The target is an SCO family protein from an unclassified Paracoccus, possibly just one domain of it.

Target sequence: MIFRANALLLVLAAILPGPARAHEGHAHPPVPAQAVFPAERLSPPDLPVTDRFGTTKGFVSRYAEAPMLVVSFTYASCGTVCPLSNAVLAEVQDELTAAGARIVSLSIDPARDTPALMSVSAEQFGAGPSWEWVAGSVPDTRLLMTAFGVPVGPPEAHVPTILVGSLSSGEFTRVVGIPDPASLLAIAGAPAR

Starting binder: MTKKERFEARFRKAFKQQLRLNYIIKHGEDYSKESRKKYEKLADKEYDEFIDKNLKEYLKYFQ

Here is the predicted structure of the unmutated complex.
Amino acid sequence: MIFRANALLLVLAAILPGPARAHEGHAHPPVPAQAVFPAERLSPPDLPVTDRFGTTKGFVSRYAEAPMLVVSFTYASCGTVCPLSNAVLAEVQDELTAAGARIVSLSIDPARDTPALMSVSAEQFGAGPSWEWVAGSVPDTRLLMTAFGVPVGPPEAHVPTILVGSLSSGEFTRVVGIPDPASLLAIAGAPAR
Amino acid sequence: MTKKERFEARFRKAFKQQLRLNYIIKHGEDYSKESRKKYEKLADKEYDEFIDKNLKEYLKYFQ
Repeated sequence: MIFRANALLLVLAAILPGPARAHEGHAHPPVPAQAVFPAERLSPPDLPVTDRFGTTKGFVSRYAEAPMLVVSFTYASCGTVCPLSNAVLAEVQDELTAAGARIVSLSIDPARDTPALMSVSAEQFGAGPSWEWVAGSVPDTRLLMTAFGVPVGPPEAHVPTILVGSLSSGEFTRVVGIPDPASLLAIAGAPAR
Repeated sequence: MTKKERFEARFRKAFKQQLRLNYIIKHGEDYSKESRKKYEKLADKEYDEFIDKNLKEYLKYFQ
């Protein structure tokens, strides 16, 4: 009983104050292995989100007509594992787009993620027109994260999570950790390069 | 150049830019050509010392 709860708390171990791994005030934890979960039915609310160009629209209103939606939970100042997740999306964004996907990076740190900062991050990873970066208000972000089953908490404790599905069906496949490009393409039904 | 090698090269470039952004934010500076240049050597050192091996561990499972 006790040891199973400890396995779920490995996030604390990954933030160990290890002297050799701590640098400039943050740790570089090991890359979390991907875990793919069975499809779930999710119903996110149509809460306002603002993109890197300053345009605000309801989340569902933005993406309801996308045949496929890839939702990535991230934040612009993440210096740990988020960049690897973004690099995977960058690697496969053309194949995902060709398969009809819209990609949305939804900020989990909206208080800090201004449109300007999100633009810097989007440019760093070469985000094309079908890959949007959005942030809601703090309370709306908590509601969106809850609706997608993403734990609310300090951004630094975040385990990368990608949801692949559609708002029209409400069916989403959850990927926790850092996927490899081929796995993400397979989940999306897009051919590998 | 292999798919894995292209991914690694692209990741190296993007992550070094992310490290510079984080240094800029941490020190409360404006995002500028000057501030990005200021942190270039620190970002290179941090990548080479800590990040490169984490990437290589991930790449064992890369497909």

Every structure and binding effect here is a computed prediction, and none has been measured.

## Round 1: Y58F

Might the Y58F variant be expected to bind the target more poorly?

Result: Yes, poorer binding is expected. In the binder's second helix, Y58 packs against target V31, L84 and I178 and hydrogen-bonds to the backbone of P179. Phenylalanine keeps the packing and adds target V88, but has no hydroxyl for that bond, which probably explains the drop. Binder Q63 also loses its backbone bond to target A182.

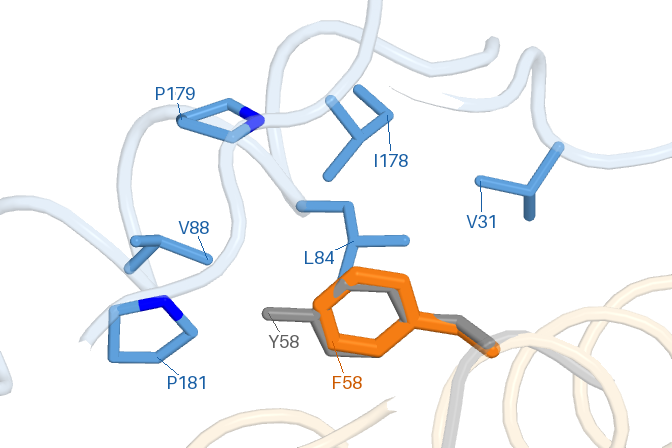
Y58F near target V31, L84, I178 and P179, with the old side chain gray, the new one orange and target residues blue. Here and below, any dashes link polar atoms that lie close in one sampled model; only those that persist from model to model count as bonds in the text.

## Round 2: L55R

Is L55R going to bind the target worse?

Result: Yes, the prediction is worse. Binder L55, in the second helix, only grazes target L84, and arginine finds no lasting partner. The binder shifts, gaining packing on target T80 and L84 but pulling its Y58 off target I178 and P179. A long, charged side chain may fit poorly beside this nonpolar patch.

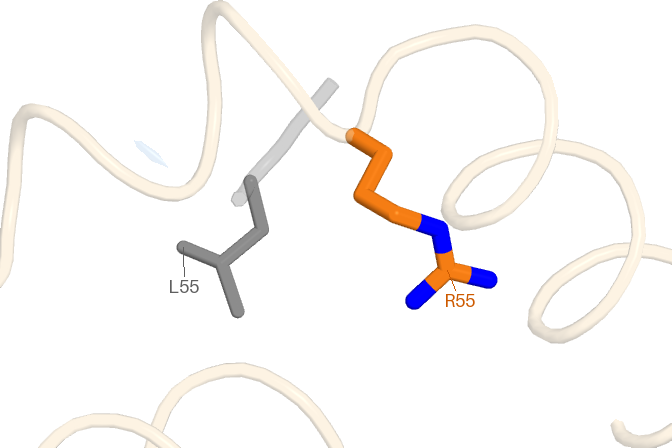
L55R, with the old binder laid onto the new pose and no target residue close enough to draw.

## Round 3: F7Y

Does F7Y damage binding to the target?

Result: It does; predicted binding suffers badly. Binder F7, in the first helix, lies against target L84, A87, V88 and E91. With tyrosine, the binder cannot be placed with confidence, so there are no new contacts to read. This largely hydrophobic site may have neither room nor a partner for a hydroxyl.

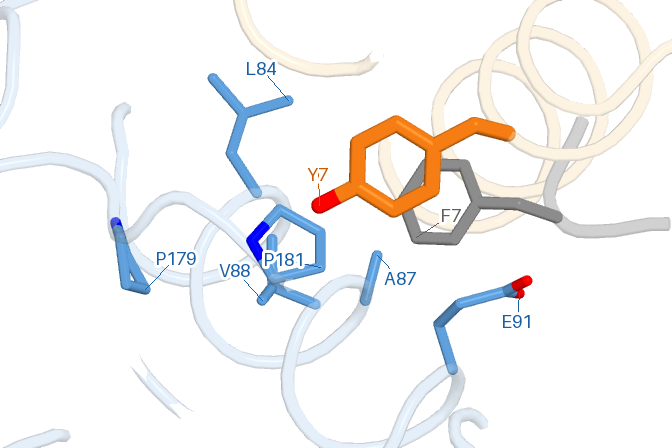
F7Y near target L84, A87, V88 and E91.

## Round 4: K3F

Might K3F be expected to weaken binding?

Result: Yes, much weaker binding is expected. Near the binder's N-terminus, K3 brushes target E91 and R193. Phenylalanine packs against both and against P181, yet the binder loses contacts with target L117, H28 and A182. Fitting the ring in may disturb the rest of the interface.

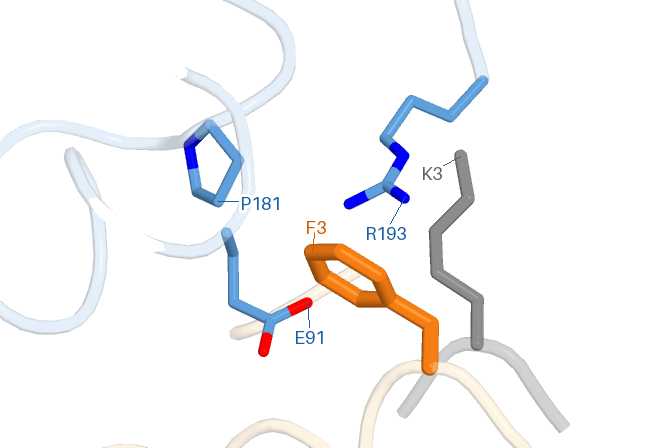
K3F beside target E91, P181 and R193.

## Round 5: E46Q

Is E46Q going to bind worse?

Result: Yes, it is modelled as worse. Binder E46, in the second helix, hydrogen-bonds to and rests against H28 in a target loop. Glutamine is similar in size but neutral, and holds no stable contact, although binder Q63 gains one with target D180. The histidine may pair more readily with a carboxylate than with an amide.

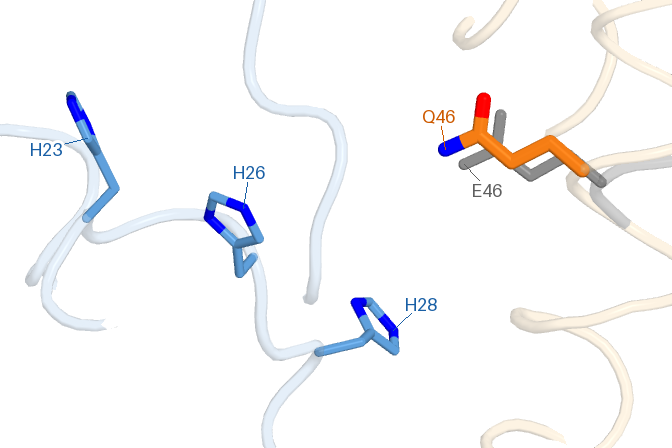
E46Q near target H23, H26 and H28.

## Round 6: N54I

Does N54I harm binding?

Result: It doesn't; predicted binding improves. Binder N54, in the second helix, sits at the fringe of target H28, P29 and V31. Isoleucine packs against H28, suggesting that a nonpolar side chain fills this space better than a small amide. N54I is carried forward as the incumbent.

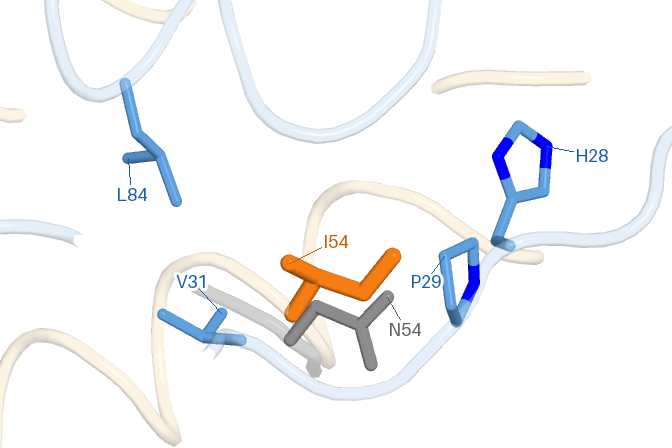
N54I with target H28, P29, V31 and L84.

## Round 7: E46N

Might adding E46N be expected to make binding poorer?

Result: Yes, far poorer binding is expected. In the incumbent, E46 hydrogen-bonds to both target H26 and H28. Asparagine, perhaps too short to reach, keeps neither, and binder I51 also leaves H28. New contacts further along the binder helix, with target H28, V31 and A33, apparently fail to compensate.

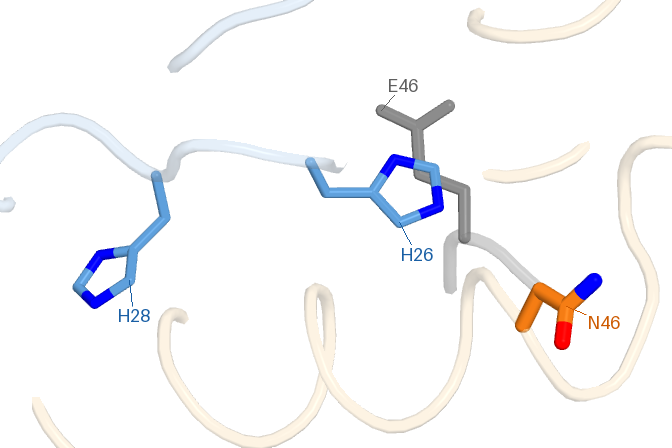
E46N beside target H26 and H28.

## Round 8: E46Q with I54 in place

Is E46Q going to bind worse when made in the new incumbent?

Result: Yes, the prediction is again worse. Glutamine keeps neither of glutamate's bonds to the target histidines. Binder F50 and I51 come off target H28, while binder K53 moves onto it. In both backgrounds, this amide seems a poor substitute for the acid.

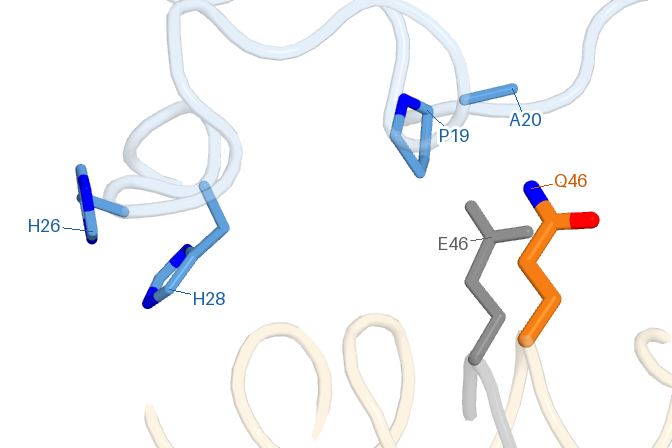
E46Q near target P19, A20, H26 and H28.

## Round 9: L21I

Does L21I damage binding?

Result: It does; predicted binding falls sharply. Both side chains pack against target V120 from the binder's first helix, so the local contact does not explain the loss. Elsewhere, binder Q17 loses its bond with target Q124, and binder E46 and I51 lose contacts with target H28. Isoleucine branches closer to the backbone, which might alter how the helix sits.

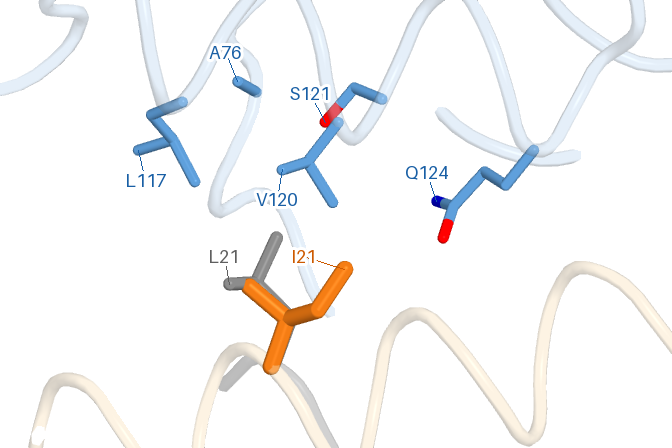
L21I among target A76, L117, V120 and Q124.

## Round 10: F7I

Might the F7I variant be expected to bind more poorly?

Result: Yes, much poorer binding is expected. The incumbent's F7 covers target A87, V88 and E91, whereas isoleucine keeps only E91. The binder shifts, and its F11 leaves target P83 and picks up V88. Together with F7Y, this suggests that the site needs both phenylalanine's shape and its nonpolar character.

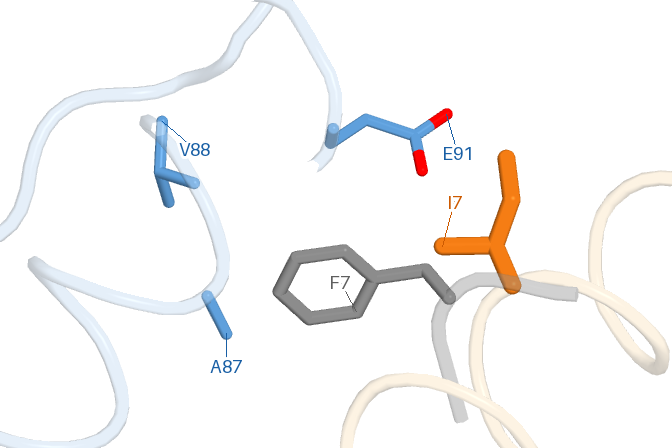
F7I against target A87, V88 and E91.

## Round 11: R6Y

Is R6Y going to bind worse?

Result: Yes, the prediction is far worse. Binder R6, in the first helix, forms a salt bridge with target E91, though it also lies near the positive target R193. The tyrosine variant has no reliable modelled position on the target. The lost attraction, or the added ring, probably outweighs any relief from repulsion.

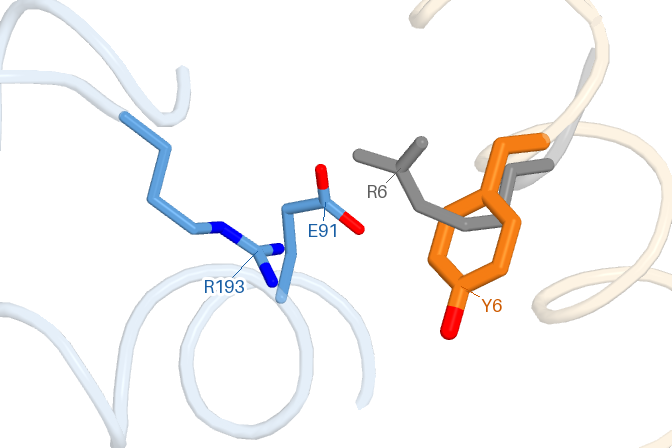
R6Y laid onto the earlier design's pose, near target E91 and R193.

## Round 12: E46H

Does E46H impair binding?

Result: It does; computed binding suffers greatly. Histidine gives up the bonds to target H26 and H28 and only skims H23. Despite new contacts with target G79, V31 and A33, the binder also loses Q17's bond with target Q124 and I51's packing on target H28. Another imidazole may be a poor match for this histidine-rich stretch.

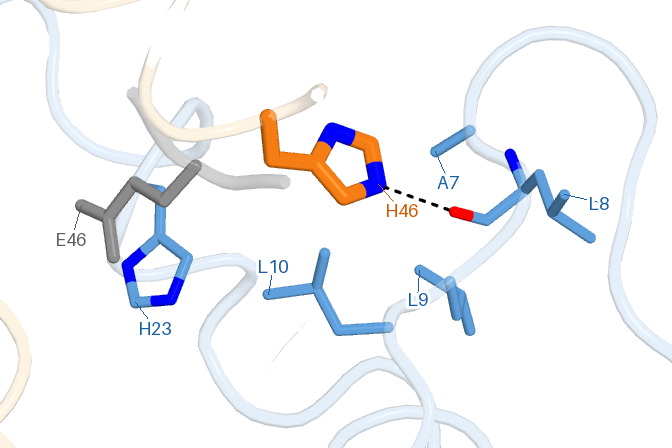
E46H, with the old binder laid onto the new pose, near target A7, L8, L9, L10 and H23.

## Round 13: I51T

Might I51T be expected to weaken binding?

Result: Yes, weaker binding is expected. Binder I51, in the second helix, leans on target H28. The smaller, more polar threonine makes no consistent contact, and binder E46 loses its bond to the same histidine. Isoleucine's bulk may help hold that loop in place.

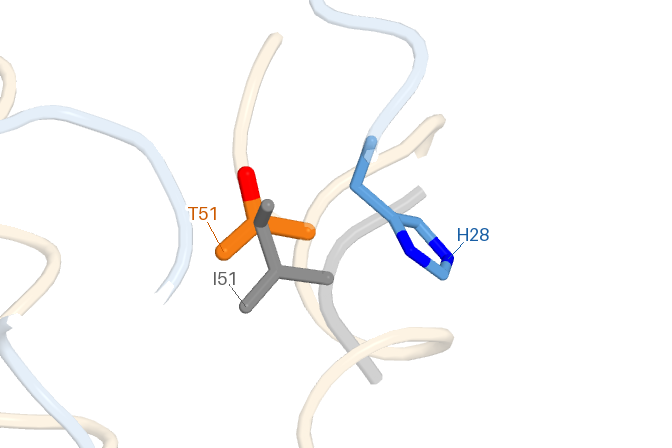
I51T beside target H28.

## Round 14: E46M

Is E46M going to bind worse?

Result: No, it is predicted to bind about equally, and the incumbent stays. Methionine drops both histidine bonds and only grazes target H26. The binder gains packing on target A90, P83 and L84 while losing contacts with E91, V120 and Q124, and these changes may balance. The histidine bonds thus appear dispensable, so their loss alone cannot explain the other results at binder position 46.

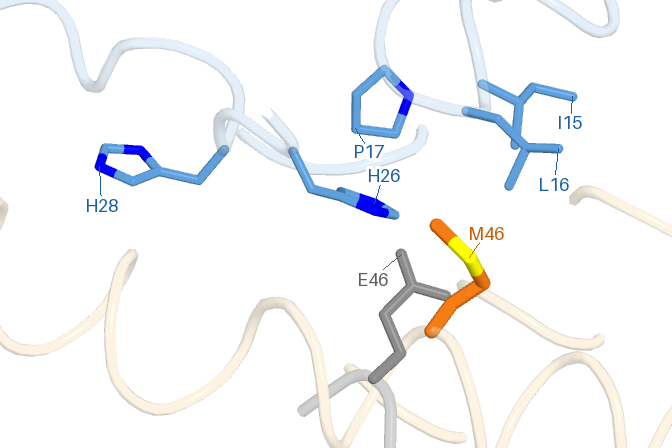
E46M near target I15, L16, P17, H26 and H28.

## Round 15: L55F

Does L55F damage binding?

Result: It does; predicted binding suffers. Phenylalanine turns leucine's glancing touch on target L84 into full packing, and the binder gains contacts with target P83, H28 and V31. However, binder R6 loses its salt bridge to target E91. As with arginine here, a larger side chain may unsettle more valuable interactions elsewhere.

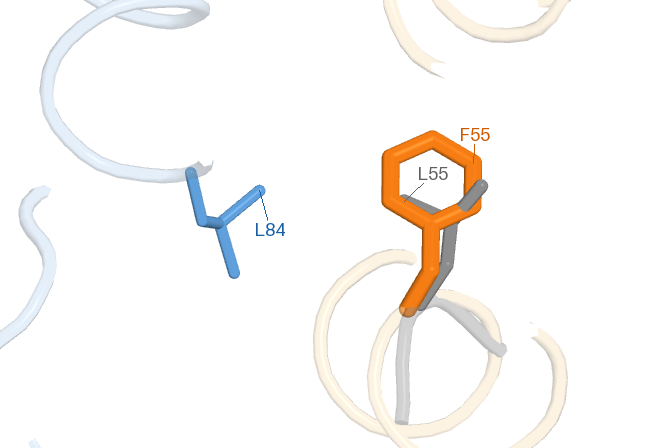
L55F against target L84.

## Round 16: F50Q

Might the F50Q variant be expected to bind more poorly?

Result: No; it should bind better in the prediction, and it becomes the incumbent. Binder F50, in the second helix, packs on target H28, which glutamine scarcely reaches. The gains lie in the first helix: binder Q18 packs on target P83 and bonds to Q124, as binder Q17 loses its bond there. Binder N22 moves its backbone partner from target S77 to C78, and binder E46 releases target H28. Removing the ring may let the first helix settle more favorably.

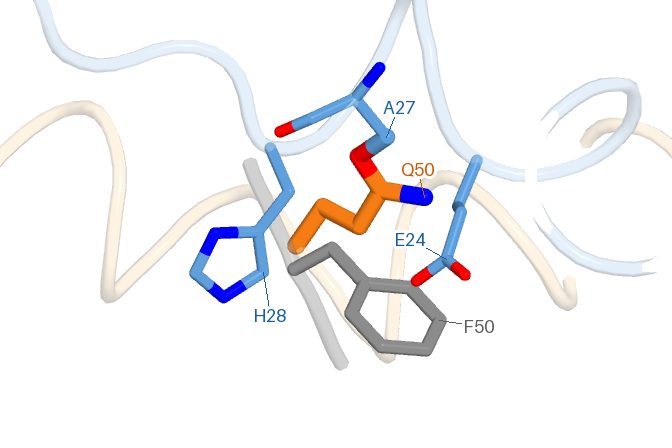
F50Q near target E24, A27 and H28.

## What the predictions favor

The best design carries F50Q+N54I. It has a confidently modelled interface and is predicted to bind far better than the starting binder.

Final binder: MTKKERFEARFRKAFKQQLRLNYIIKHGEDYSKESRKKYEKLADKEYDEQIDKILKEYLKYFQ

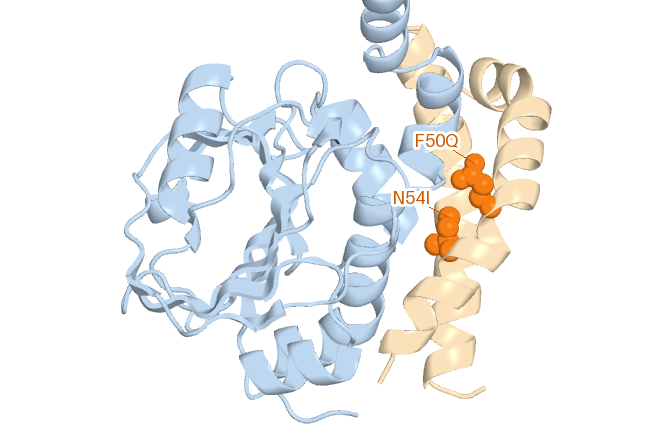
The final complex, with the target pale blue, the binder pale orange and the F50Q and N54I side chains as orange spheres.

The predictions favor a hydrophobic center on the target's P83, L84, A87 and V88, covered by binder F7, F11 and F15. Position 7 prefers phenylalanine to tyrosine or isoleucine. Beside it, binder R6 and R10 supply positive charge to target E91. Further along, binder position 21 prefers leucine to isoleucine against target V120, and the amides of binder Q18 and N22 bond to the target backbone at A76 and C78. Binder positions 10, 11, 15, 18 and 22 were never varied, so their roles rest on modelled contacts alone.

In the binder's second helix, the predictions favor tyrosine at 58, with its hydroxyl for target P179, and nonpolar isoleucine at 54, which ends up against target T80 and L84. Glutamine is preferred to phenylalanine at 50. Glutamate or methionine at 46 and isoleucine at 51 did best before F50Q, although the final design has no firm contact with the target's histidines.

The changes to avoid are aromatic rings at binder positions 3 and 6, arginine or phenylalanine at 55, threonine at 51, and glutamine, asparagine or histidine at 46. Extra local packing is not favored when it comes at the cost of the contacts that hold the rest of the binder in place.